Substitutions in a nanobody designed against HPr

The target was the phosphocarrier protein HPr from an unclassified Limnohabitans.

Target sequence: MIEHTLPVTLKLTGKAGLDPRVAAEFAMAAAQFDGDITVMCHGRTVNAKSVAQVMALGATHNDLVELHADGEHAQQAVNALIAVIQKG

Starting nanobody, numbered sequentially along the chain: EVQLVESGGGLVQAGGFLRLSCELRGSTLSRYGMAWFRQAPGKEREFVAGMSSDGDTLEFVKGRFTISRDNAKSTVYLQMSSLKPEDTAIYFCARNEGGVIVLNEGYYDYWGRGTQVTVSS

All structures and binding effects described here were predicted by computation, and none was measured.

The first design carried I101F in the binder's CDR3 and was predicted to bind far worse than the starting nanobody, which remained the baseline. I101 had rested against target K11, with a hydrogen bond joining their backbones. With phenylalanine, no reliable binding arrangement emerged, suggesting that the rigid ring was hard to fit beside this backbone pairing.

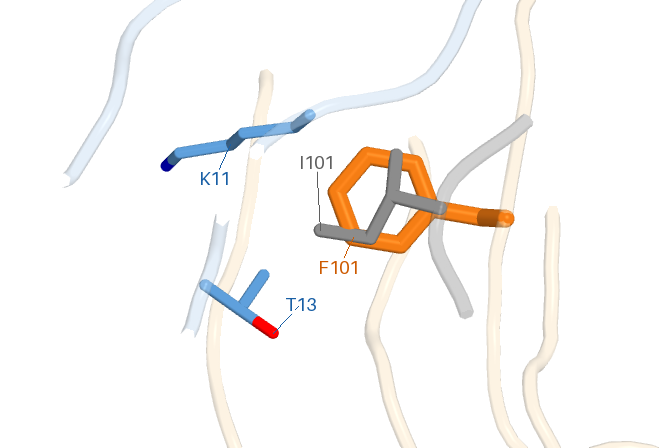
I101F overlaid on the earlier design's pose, with the old side chain in gray, the new one in orange, and target K11 and T13 in blue. Only one of the repeated predictions is pictured each time, with dashes for its possible hydrogen bonds; only those that persist from model to model count as bonds in the text.

Predicted affinity also fell sharply with L103N, further along CDR3. Leucine had paired its backbone with that of T9, in a target strand, and packed against the same residue. The asparagine design could not be placed with confidence. A small polar amide was probably a poor replacement for nonpolar surface covering the paired backbones.

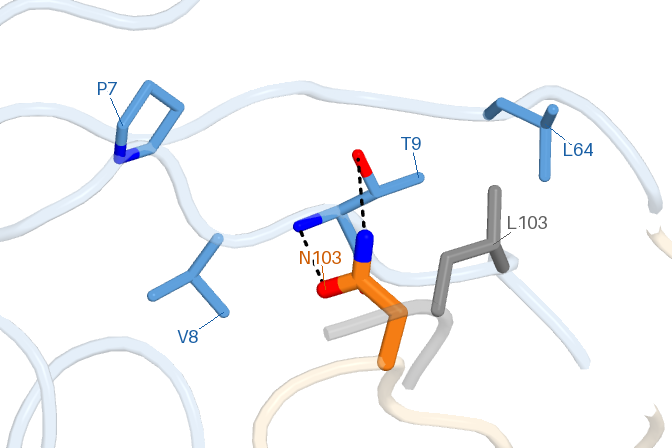
L103N with target P7, V8, T9 and L64.

G98L in CDR3 came out ahead in the prediction and became the baseline. Glycine had only grazed target Q86, whereas leucine packed against I82 in the target helix and formed a backbone hydrogen bond to Q86. Binder V102 also gained packing with target L10, and binder Y107 a hydrogen bond to target N79. The added side chain plausibly covered hydrophobic surface and helped settle the loop.

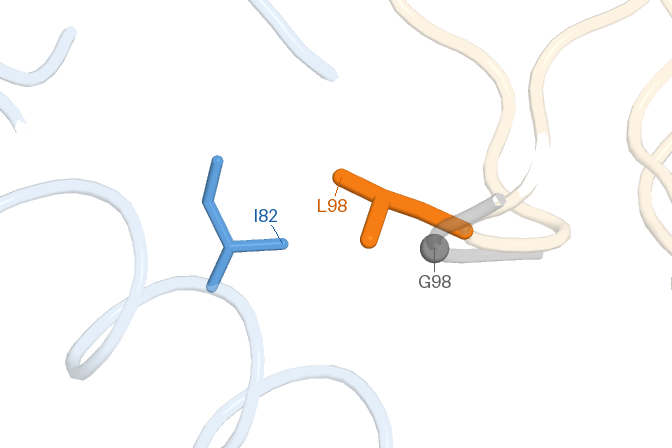
G98L with target I82.

The CDR3 substitution L103Y was computed to be strongly unfavorable. Tyrosine kept the backbone hydrogen bond and packing with target T9 and also reached target L64, so the contacts did not explain the loss. Together with L103N, the result suggested that both the size and the aliphatic character of leucine mattered.

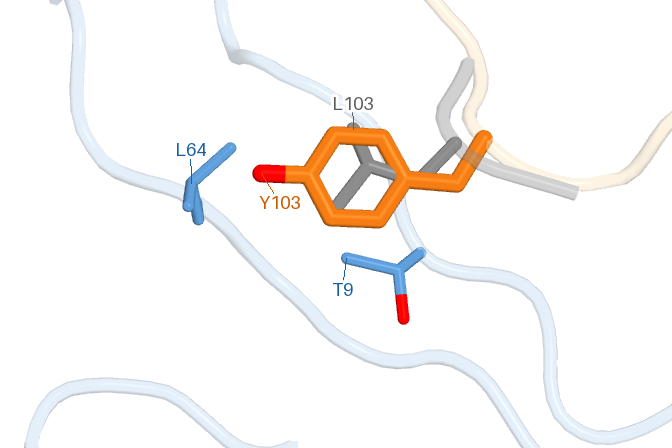
L103Y with target T9 and L64.

Y107Q, also in CDR3, left predicted affinity about the same and was not kept. Tyrosine had packed against target V8 and I82 and hydrogen-bonded to Q75 and N79. Glutamine retained only the V8 and Q75 contacts, implying that the ring's additional interactions brought little net benefit.

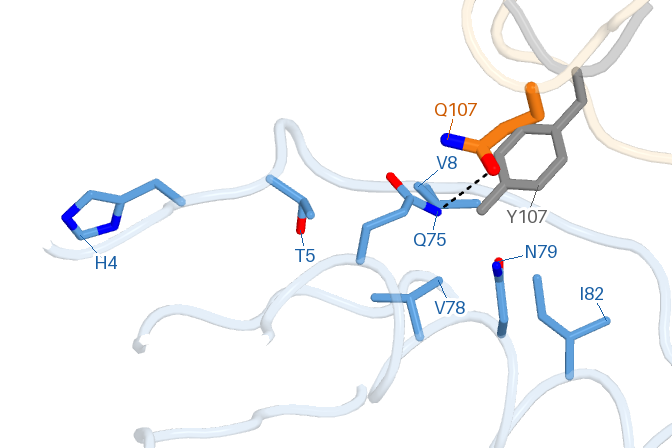
Y107Q with target residues including V8, Q75, N79 and I82.

With Y107S, predicted affinity rose, and the substitution joined G98L in the baseline. Serine exchanged the tyrosine's contacts for a hydrogen bond to H4, in a target loop. Elsewhere, binder V100 gained packing against target L10, and binder N104 a hydrogen bond to the backbone of target T5. A small polar residue may have allowed the rest of CDR3 to seat more closely.

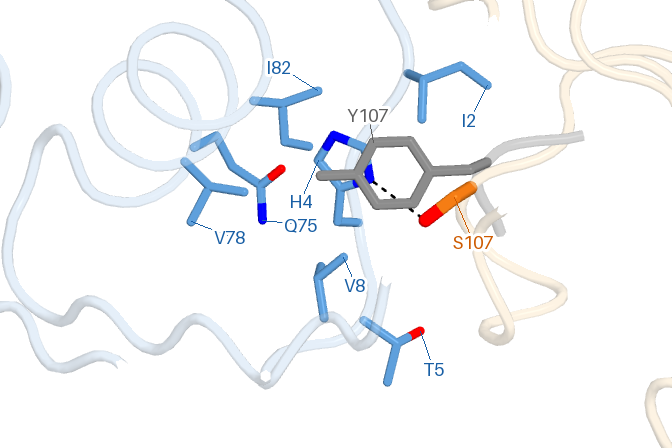
Y107S with target residues including H4, T5, V8 and I82.

In CDR2, S53R came out level with the baseline in the prediction and was set aside. Serine had been in marginal contact with target Q86. The longer arginine packed against it, but binder V100 lost its packing with target L10. The added contact apparently offered no net advantage.

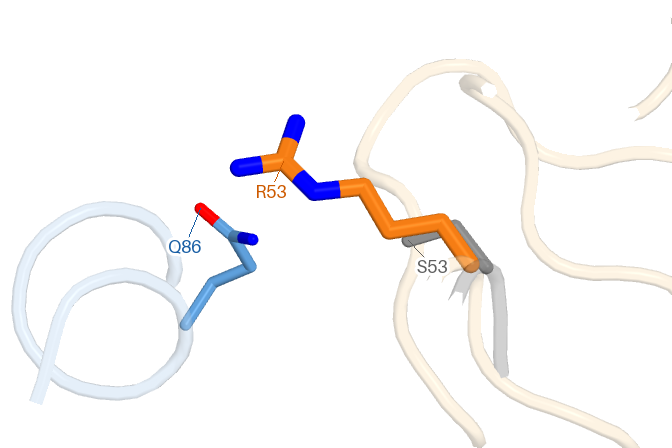
S53R with target Q86.

T57S, another CDR2 substitution, was computed to be roughly neutral, and threonine stayed. Both residues made a backbone hydrogen bond to target K11, an interaction that did not appear to need the threonine methyl group.

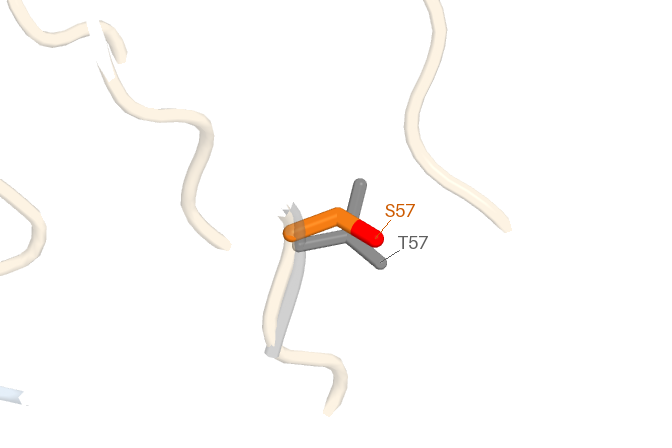
T57S, with no target residue near enough to be drawn.

The design with L58V in CDR2 fell far behind in the prediction. Leucine had only brushed target K11 and L64. Valine packed against K11, but the salt bridge between that lysine and binder D56 disappeared. The shorter, beta-branched side chain may have shifted the local geometry, trading a valuable charge pair for modest packing.

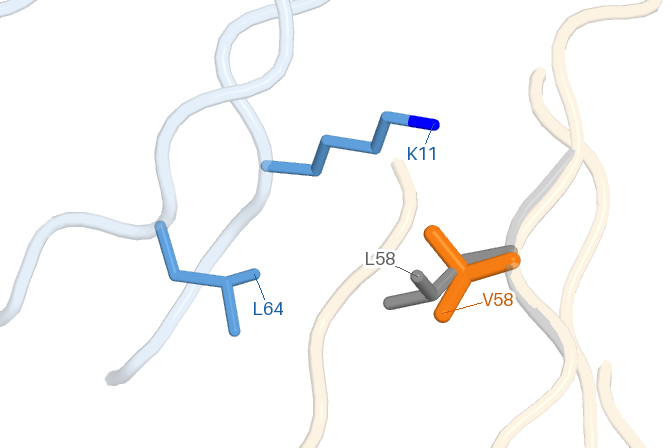
L58V with target K11 and L64.

Predicted affinity was much lower with S107T in CDR3. The serine's hydrogen bond to target H4 gave way to a glancing contact with target V8. Binder V100 and D109 lost their packing against target L10 and I2, respectively, and binder N104 lost its bond to the target T5 backbone. Since the larger tyrosine and glutamine had been accommodated here, branching close to the backbone was a likelier cause than bulk alone.

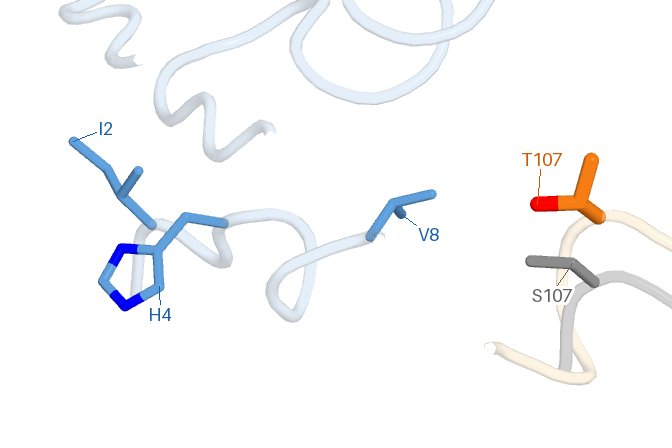
S107T with target I2, H4 and V8.

N104V in CDR3 was predicted to bind far worse than the baseline. Asparagine had hydrogen-bonded to the target backbone at T5, P7 and T9 while lying against V8, and the valine design yielded no dependable model of the complex. Valine is similar in size but has no side-chain donor or acceptor, so the substitution probably removed a polar anchor.

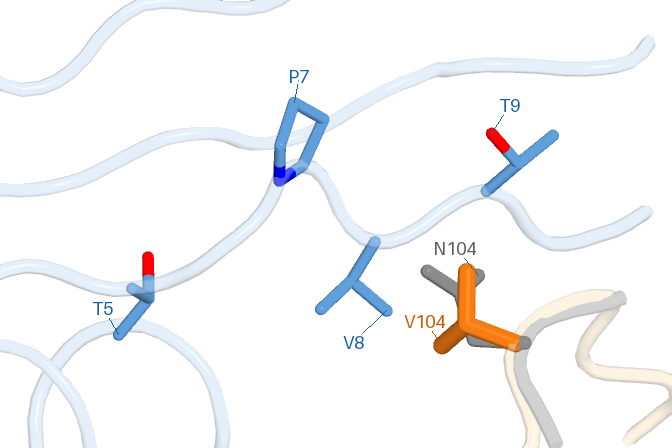
N104V with target T5, P7, V8 and T9.

G99T in CDR3 made little difference to predicted affinity and was not carried forward. Where glycine had scarcely met target Q86, threonine made both backbone and side-chain hydrogen bonds to it, and binder F60 gained packing with target L64. However, binder L98 and V100 both lost their packing against target I82, and V100 also against target L10. The gains seemed to be offset by this loss of hydrophobic contact.

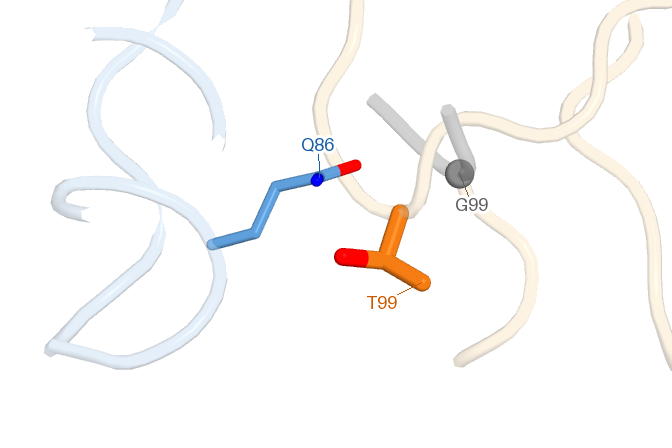
G99T with target Q86.

G106K in CDR3 was computed to be favorable and entered the baseline alongside G98L and Y107S. Glycine had skimmed the target loop from I2 to T5, whereas lysine packed against T5. No salt bridge appeared, so the benefit may have come from the lysine's methylene groups, or from reduced loop flexibility on replacing glycine.

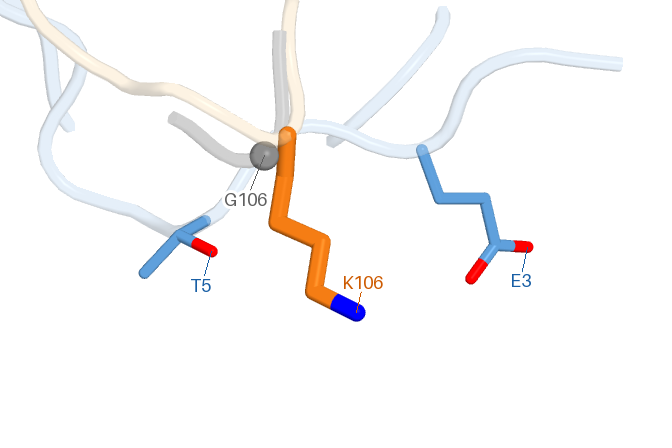
G106K with target E3 and T5.

On this new baseline, S53R left predicted affinity essentially unchanged and was not adopted. Arginine again turned a faint contact with target Q86 into packing, this time with no loss elsewhere. That supported the inference that this CDR2 contact was worth little in itself.

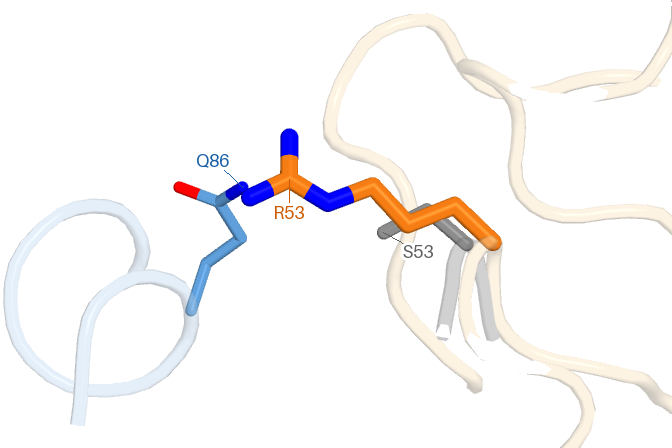
S53R beside target Q86.

Predicted affinity fell with I101L in CDR3. Leucine preserved the backbone pairing and packing with target K11 and added packing with target T13. Binder L98 reached target I2, but binder D109 lost its packing there, as did binder V100 at target L10. Moving the side-chain branch point apparently altered how the loop sat, and together with I101F this pointed to a preference for the shape of isoleucine.

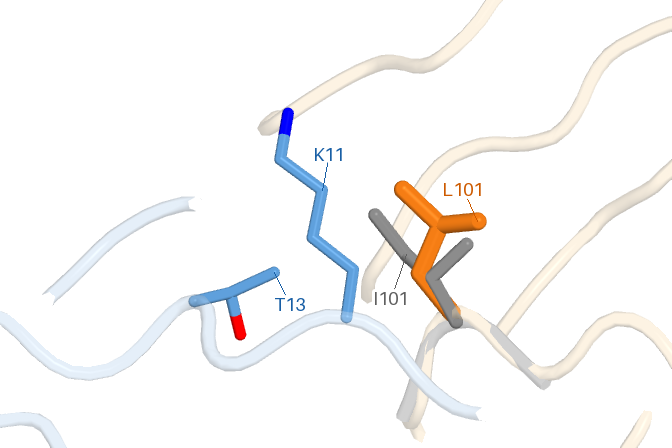
I101L with target K11 and T13.

T57S, repeated in the presence of G106K, came out about even in the prediction, and the baseline stood. The CDR2 backbone hydrogen bond to target K11 persisted, again suggesting that the methyl group contributed little.

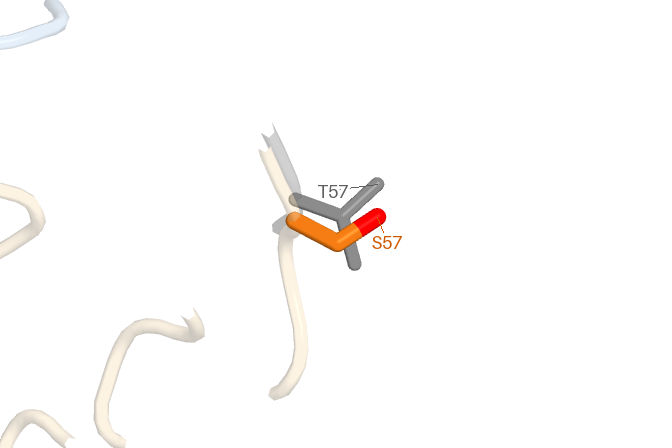
T57S, with no target residue within drawing range.

The best design overall carried G98L/G106K/Y107S. It was predicted to bind far better than the starting nanobody, and its interface was modelled with confidence.

Final sequence: EVQLVESGGGLVQAGGFLRLSCELRGSTLSRYGMAWFRQAPGKEREFVAGMSSDGDTLEFVKGRFTISRDNAKSTVYLQMSSLKPEDTAIYFCARNELGVIVLNEKSYDYWGRGTQVTVSS

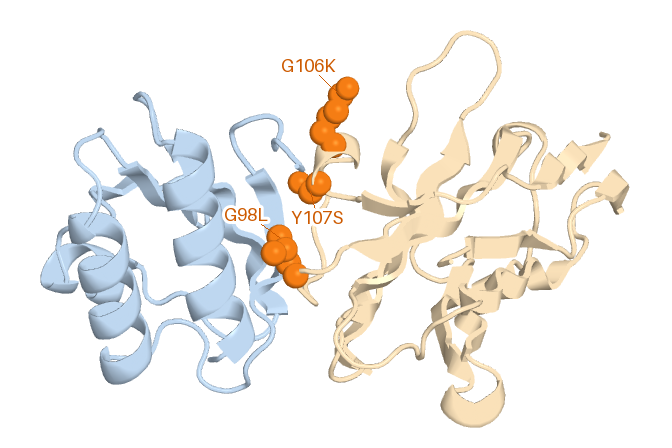
The whole final complex, with the target in pale blue, the binder in pale orange and the side chains changed by G98L/G106K/Y107S as orange spheres.

The predictions favored a binder whose CDR3 paired with the target strand at T9 and K11, using isoleucine at binder position 101 and leucine at 103, with asparagine at 104 to bond to the target backbone. Aliphatic side chains at binder positions 98, 100 and 102 covered target L10 and I82. Along the target's N-terminal loop, lysine was favored at binder position 106 and a small, unbranched serine at 107, while binder D109 lay against target I2. In CDR2, the favored arrangement kept the salt bridge from binder D56 to target K11, with leucine at binder position 58, whereas positions 53 and 57 tolerated the substitutions tried.

The predictions argued against aromatic rings at binder positions 101 and 103, leucine at 101, asparagine at 103, and the beta-branched replacements tried at 58, 104 and 107. They gave no reward for added contacts that came at the expense of the salt bridge or the packing against target L10.